# Reshaping a nanobody against a bacterial sensory box/GGDEF protein

The target was a bacterial sensory box/GGDEF family protein, possibly just one domain of it: MTSRPEEKIRILFVEDLPTDAEMAQREVKSAGIEFTSVITDTEEGFRHQLIDFNPDVIVSDYSMPIFDGMQALQIAREHNPILPFIVLTGSINEATAVACMKQAPTTMY

The starting binder was a nanobody: QVQLVETGGGLVQPGGSLRLSCTASGFDISYYSATWYRQAPGKQRELVAVISNDGDYTNYTDSVRGRFTISRDNTKNMVYLQMNSLKPEDTAVYYCNVGSSSSWGQGTQVTVSS

Residues are numbered sequentially along each chain, without an antibody numbering scheme. All structures and binding outcomes here were predicted by computer, not measured.

The site centred on a target strand running from Phe35 to Thr40. Around it lay a helix bearing Pro18, Glu22, Gln25, Arg26 and Lys29, another bearing Gln49, Asp52 and Phe53, and loops with Lys8, Asp16 and Asp41. The nanobody's CDR1 loop met the first helix and the strand, CDR2 spanned Lys8, the strand and the second helix, and CDR3 reached Asp16 and Asp41.

## Round 1: Position 31

The first replacement was tryptophan in place of Tyr31, a CDR1 residue that lay against the target's Glu22 and Arg26 and hydrogen-bonded to Arg26 and, through its backbone, Gln25.

Predicted binding was stronger, making this the best design so far. Trp31 gave up the Arg26 hydrogen bond but covered Gln25 and Lys29 as well. Its broader ring probably suited the long carbon stems of these polar side chains.

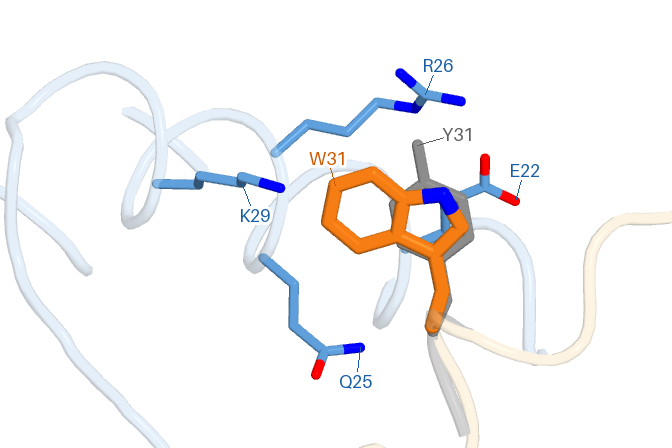
Tryptophan in place of Tyr31 beside Glu22, Gln25, Arg26 and Lys29, with the old side chain gray, the new one orange and target residues blue. The close-ups each come from a single predicted structure, whose polar contacts are dashed; the description keeps to bonds found in a majority of the models.

## Round 2: Positions 56 and 100

Serine went in place of CDR2's Asp56, which formed a salt bridge with the target's Lys8, and threonine in place of CDR3's Ser100, which hydrogen-bonded to the target's Asp16 backbone.

The pair fell far behind in the prediction. Ser56 bonded to Thr36 instead, while Thr100 touched Asp16 and Pro18 without a hydrogen bond. Either lost interaction could have mattered.

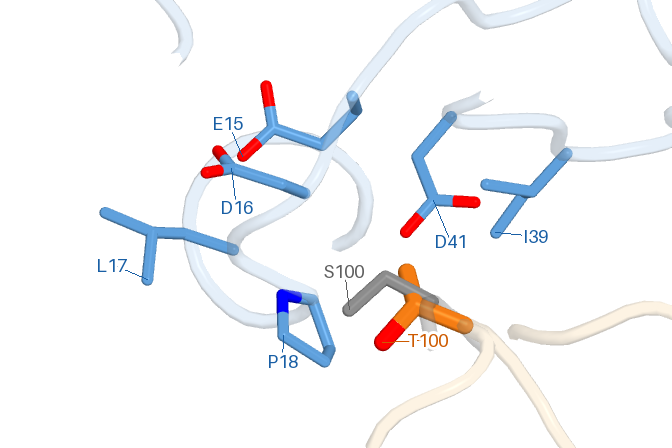
Threonine in place of Ser100, near the target's Asp16, Pro18 and Asp41.

## Round 3: Position 31

Glycine was tried in place of Trp31, whose ring covered the target helix from Glu22 to Lys29.

This underperformed badly in silico, and the binder could not be placed reliably. Glycine has no side chain, so losing that broad contact was the likely cause.

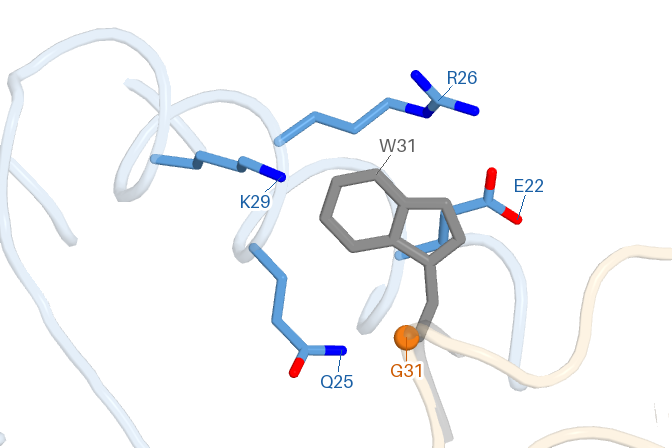
Glycine in place of Trp31, overlaid on the earlier pose by the target's Glu22, Gln25, Arg26 and Lys29.

## Round 4: Positions 32, 57 and 59

This round put tryptophan in place of Tyr32, serine in place of Tyr57 and lysine in place of Asn59. On the target, Tyr32 had contacted Pro18, Glu22 and Ile39; Tyr57 had covered Val38, Asp52 and Phe53; and Asn59 had grazed Asp52.

Predicted binding was much weaker, with no dependable pose. Removing the Tyr57 ring was one plausible cause among three.

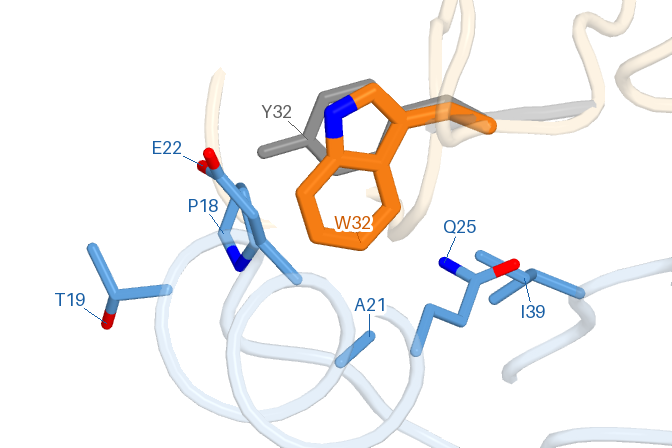
Tryptophan in place of Tyr32, near the target's Pro18, Glu22 and Ile39.

## Round 5: Positions 33, 56 and 101

Histidine went in place of Ser33, asparagine in place of Asp56 and threonine in place of Ser101. Ser33 had nestled against the target's Val38 and bonded to the Ile39 backbone, Asp56 had paired with Lys8, and Ser101 had bonded to Asp41.

By the score, the variant was far inferior, and its placement was uncertain. Crowding at the strand or the lost charge might have been responsible.

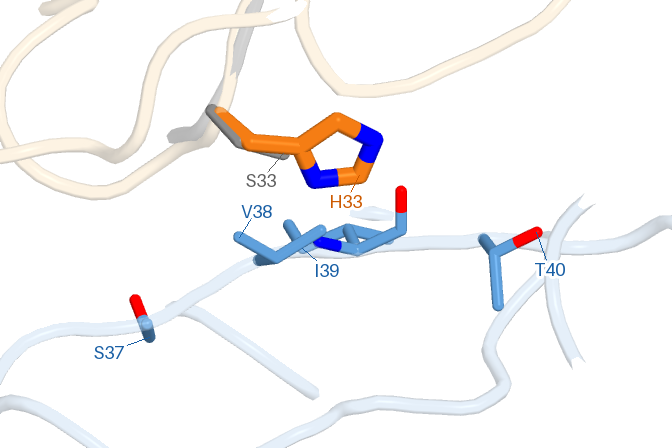
Histidine in place of Ser33, overlaid on the earlier pose by target residues Ser37 to Thr40.

## Round 6: Position 33

Next came isoleucine alone in place of Ser33, the neighbour of the target's Val38 and Ile39.

It came out far behind in the prediction, without a convincing pose. Although those neighbours are hydrophobic, the spot probably needed something small that could hydrogen-bond to the strand's backbone.

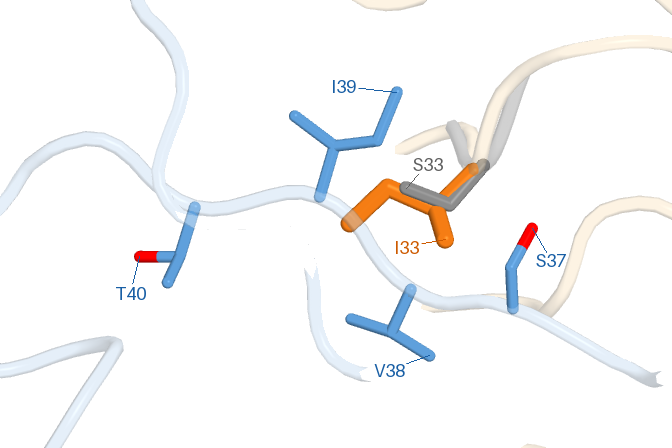
Isoleucine in place of Ser33, overlaid on the earlier pose by the target's Val38 and Ile39.

## Round 7: Positions 32 and 52

Serine went in place of Tyr32, which touched the target's Pro18 and Ile39 and bonded to Glu22. Glycine went in place of the binder's Ser52, which bonded to the target's Thr36.

The pair outperformed its parent in silico and became the best design so far. Both new residues only brushed the target, but the binder's Phe27 and Ser100 now reached Pro18, and Tyr57 bonded to the Asp52 backbone. The smaller residues may have let the loops settle differently.

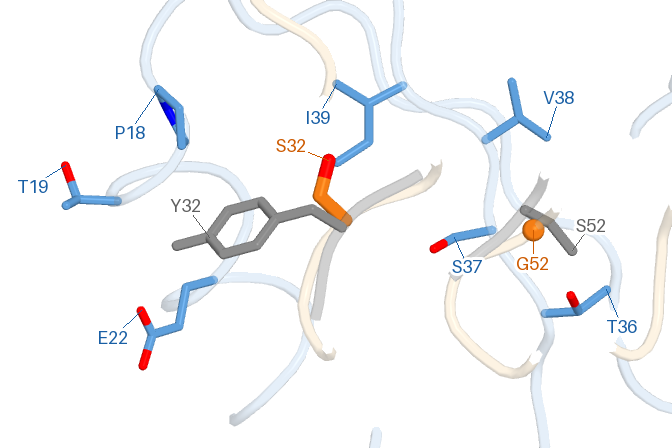
Serine in place of Tyr32 and glycine in place of Ser52, near the target's Pro18, Glu22 and Thr36.

## Round 8: Position 57

Glutamate was tested in place of Tyr57, which rested on the target's Val38 and Phe53 and bonded to the backbone of Asp52 and Phe53.

Predicted binding weakened sharply. Glu57 found a salt bridge with the target's Arg10, but the binder shifted, pulling Trp31 off Glu22 and Ser33 off Val38. A charge pair apparently could not substitute for a ring on that hydrophobic patch.

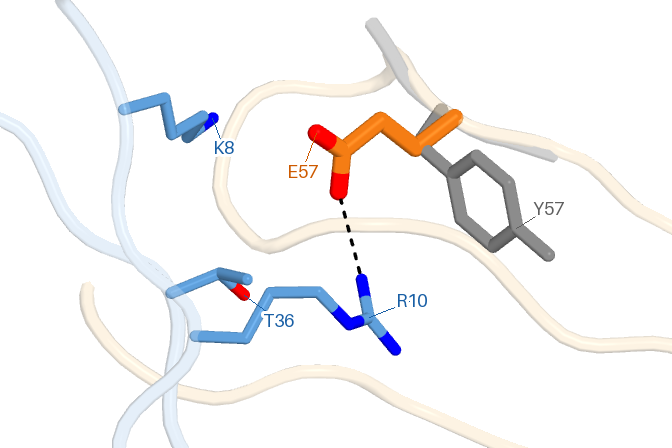
Glutamate in place of Tyr57 near the target's Lys8, Arg10 and Thr36, with the old binder overlaid on the new pose.

## Round 9: Position 32

Tyrosine returned in place of Ser32, which only skimmed the target's Gln25 and Ile39. Gly52 stayed.

The result was far inferior by the score. Tyr32 regained Pro18, Glu22 and Ile39, while the binder's Phe27 lost Pro18. The contacts hardly explained so large a drop, but alongside Gly52, serine was clearly favored.

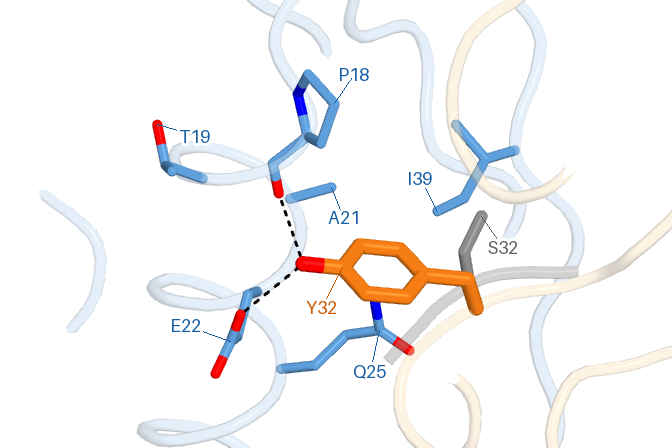
Tyrosine in place of Ser32, near the target's Pro18, Glu22 and Ile39.

## Round 10: Position 59

Tyrosine went in place of CDR2's Asn59, which made only glancing contact with the target's Asp52.

This variant underperformed in silico. Tyr59 leaned on Asp52, and Tyr57 traded its bond to that residue's backbone for one to Gln49. The added ring may have nudged its neighbour unfavorably.

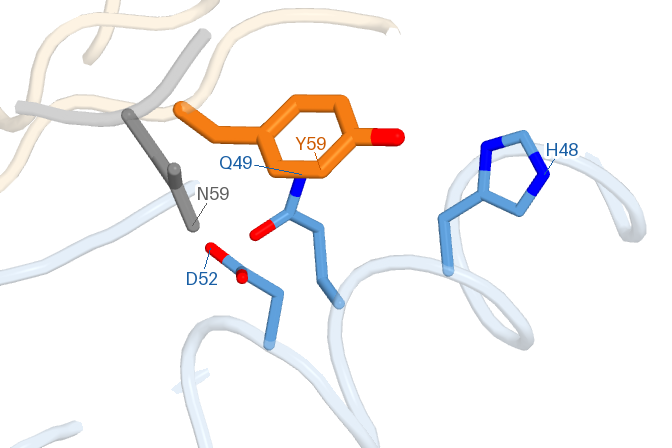
Tyrosine in place of Asn59, near the target's His48, Gln49 and Asp52.

## Round 11: Positions 32, 34 and 52

This round put tyrosine in place of Ser32, isoleucine in place of Ala34 and serine in place of Gly52. Ser32 and Gly52 had touched the target lightly, and Ala34 had no consistent contact.

The trio came out ahead in the prediction and became the best design so far. Tyr32 met the target's Pro18 and Glu22, Ser52 bonded to Thr36, and Asn53 gained a bond to Ser37.

Only Ile34 distinguished this design from the round 1 variant, so it accounted for the gain over that one. With no steady target contact itself, it perhaps supported CDR1 from within the nanobody.

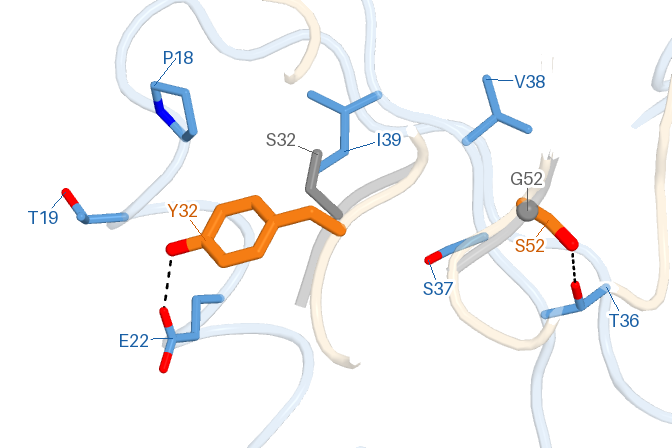
Tyrosine in place of Ser32 and serine in place of Gly52, near the target's Pro18, Glu22 and Thr36.

## Round 12: Positions 53, 57 and 99

Valine went in place of Asn53, phenylalanine in place of Tyr57 and proline in place of Gly99. Asn53 had hydrogen-bonded to the target's Ser37, Tyr57 had covered Val38 and bonded to Gln49, and Gly99 had skirted Glu15 and Ile39 to Asp41.

Predicted binding was far weaker, and no trustworthy pose emerged. Lost polar groups or a stiffened CDR3 could each have contributed.

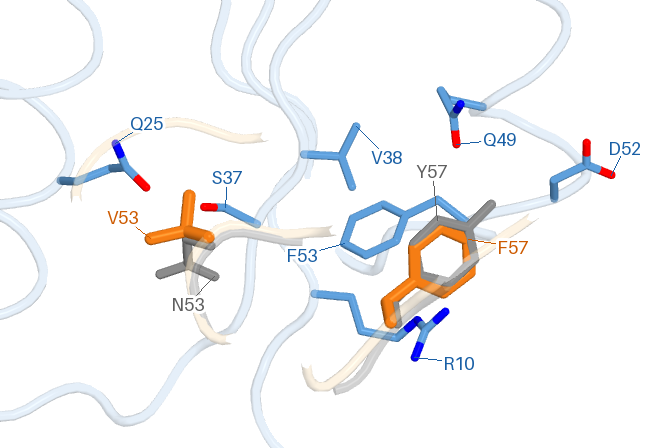
Phenylalanine in place of Tyr57 and valine in place of Asn53, near the target's Ser37, Val38 and Phe53.

## Round 13: Positions 33 and 99

Glycine went in place of Ser33, which bonded to the target's Ile39 backbone, and tyrosine in place of the lightly engaged Gly99.

The pair underperformed heavily in silico. Tyr99 reached Pro18, Ile39 and Asp41, but Gly33 lacked the strand bond, Trp31 lost Lys29, and Asp56 lost its Lys8 salt bridge. The new packing seemingly could not offset these losses.

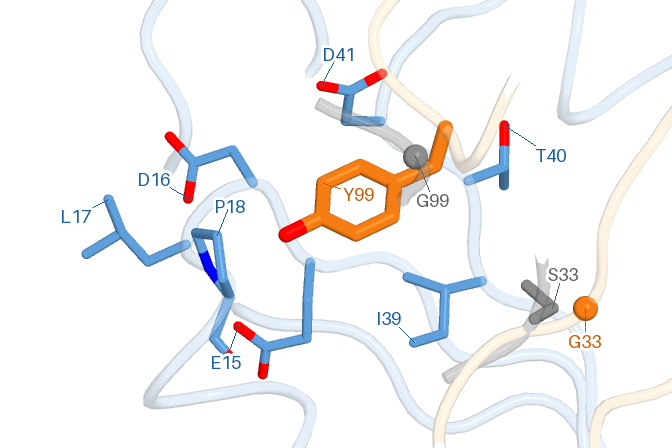
Tyrosine in place of Gly99 and glycine in place of Ser33, near the target's Pro18, Ile39 and Asp41.

## Round 14: Positions 31 and 100

The replacements were glutamine in place of Trp31, on the target's Glu22 helix, and tyrosine in place of Ser100, against its Pro18.

By the score this was greatly inferior, with no credible pose. Losing the ring at 31 echoed round 3, though Tyr100 might also have crowded the interface.

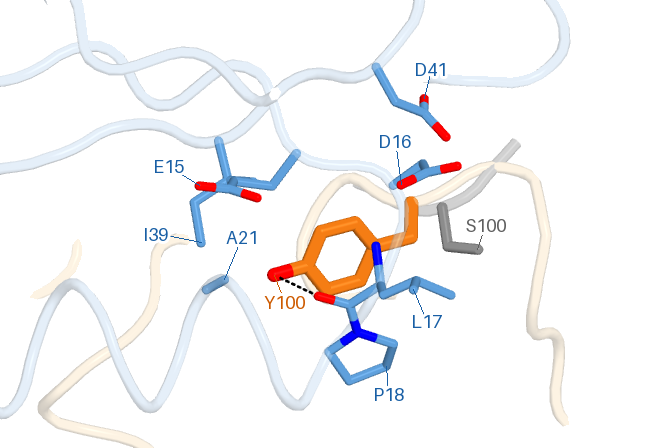
Tyrosine in place of Ser100, near the target's Asp16, Pro18 and Asp41.

## Round 15: Positions 56 and 99

Lysine went in place of both Asp56, partner to the target's Lys8, and Gly99, close to its Asp41.

The prediction put this far behind and left the pose unresolved. Lys56 may have repelled Lys8, or Lys99 may have lacked room.

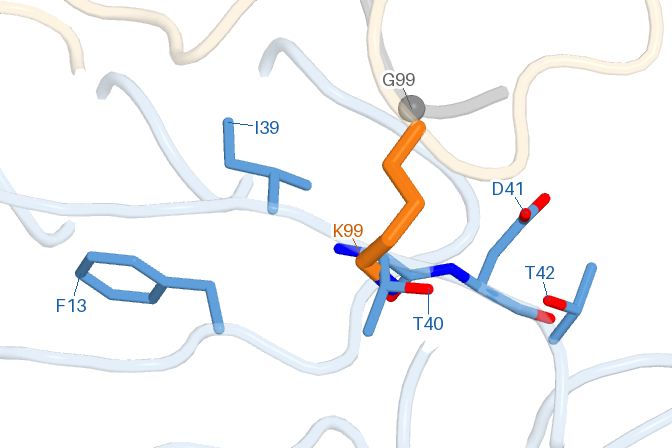
Lysine in place of Gly99, overlaid on the earlier pose by target residues Ile39 to Thr42.

## Round 16: Positions 53 and 57

Aspartate went in place of Asn53, which bonded to the target's Ser37, and methionine in place of Tyr57, which lay over its Val38 and Phe53.

Predicted binding dropped steeply, and the binder found no reliable position. Aspartate lacks asparagine's side-chain hydrogen-bond donor, and methionine lacks a ring and hydroxyl; either might explain it.

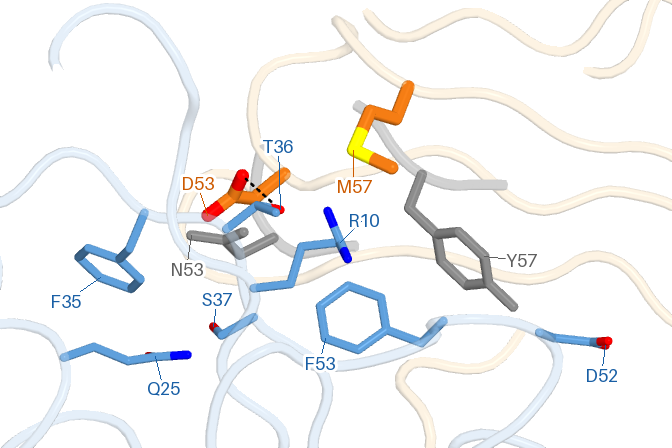
Methionine in place of Tyr57 and aspartate in place of Asn53, near the target's Ser37, Asp52 and Phe53.

## Round 17: Positions 54, 56 and 100

Asparagine went in place of Asp54 and Asp56, both salt-bridged to the target's Lys8, and proline in place of Ser100, beside its Pro18.

The variant was much inferior by the score and could not be positioned with confidence. Neutralizing both acids was a likely factor, though the proline's effect could not be separated.

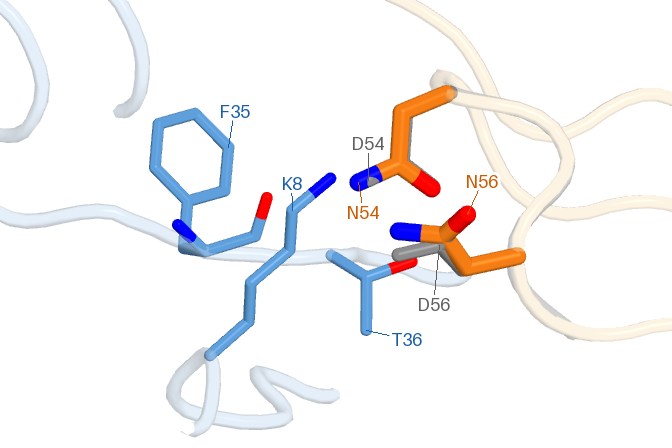
Asparagine in place of Asp54 and Asp56, overlaid on the earlier pose by the target's Lys8, Phe35 and Thr36.

## Round 18: Position 56

Glutamate was tried in place of Asp56, which lay against the target's Lys8 in a salt bridge.

Predicted binding was essentially unchanged, and Asp56 was retained. Glu56 kept the salt bridge, suggesting that charge mattered more than length.

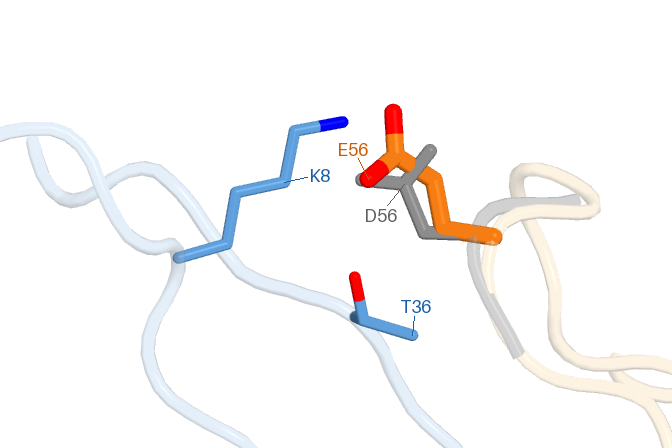
Glutamate in place of Asp56, near the target's Lys8 and Thr36.

## Round 19: Position 54

Phenylalanine went in place of Asp54, which paired with the target's Lys8 and bonded to Thr36.

It came out behind in the prediction. Phe54 rested against Lys8, while Asp56 turned from that lysine to Thr36. Losing both salt bridges probably outweighed the ring's packing.

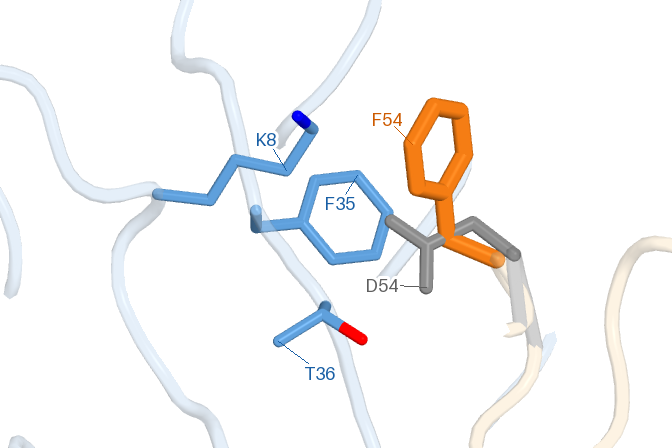
Phenylalanine in place of Asp54, near the target's Lys8, Phe35 and Thr36.

## What this target wants from a binder

The best design overall came from round 11, with tryptophan in place of Tyr31 and isoleucine in place of Ala34: QVQLVETGGGLVQPGGSLRLSCTASGFDISWYSITWYRQAPGKQRELVAVISNDGDYTNYTDSVRGRFTISRDNTKNMVYLQMNSLKPEDTAVYYCNVGSSSSWGQGTQVTVSS

Its modelled interface was confident, and its predicted binding was far stronger than the starting nanobody's.

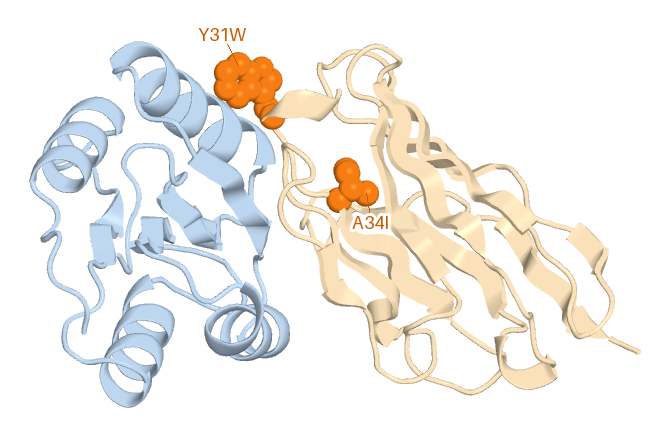
The final complex, with the target pale blue, the binder pale orange and the changed side chains as orange spheres.

The predictions favored two aromatic anchors on the binder: Trp31 across the target's Glu22 to Lys29 helix, and Tyr57 over Val38 and Phe53. Between them, small polar residues followed the target strand, with Ser33 bonding to Ile39, Ser52 to Thr36 and Asn53 to Ser37. Acids at binder positions 54 and 56 suited the target's Lys8, with aspartate or glutamate serving at 56.

Ile34 was favored despite making no steady contact. Tyr32 did well with Ser52 and Ile34, whereas Ser32 was preferred beside Gly52. Gly99, Ser100 and Ser101 kept CDR3 compact near the target's Pro18 and Asp41, though they, like Asn53, were never changed alone.

The predictions argued against stripping either aromatic anchor, adding bulk at 33 or 59, and removing the negative charge facing Lys8.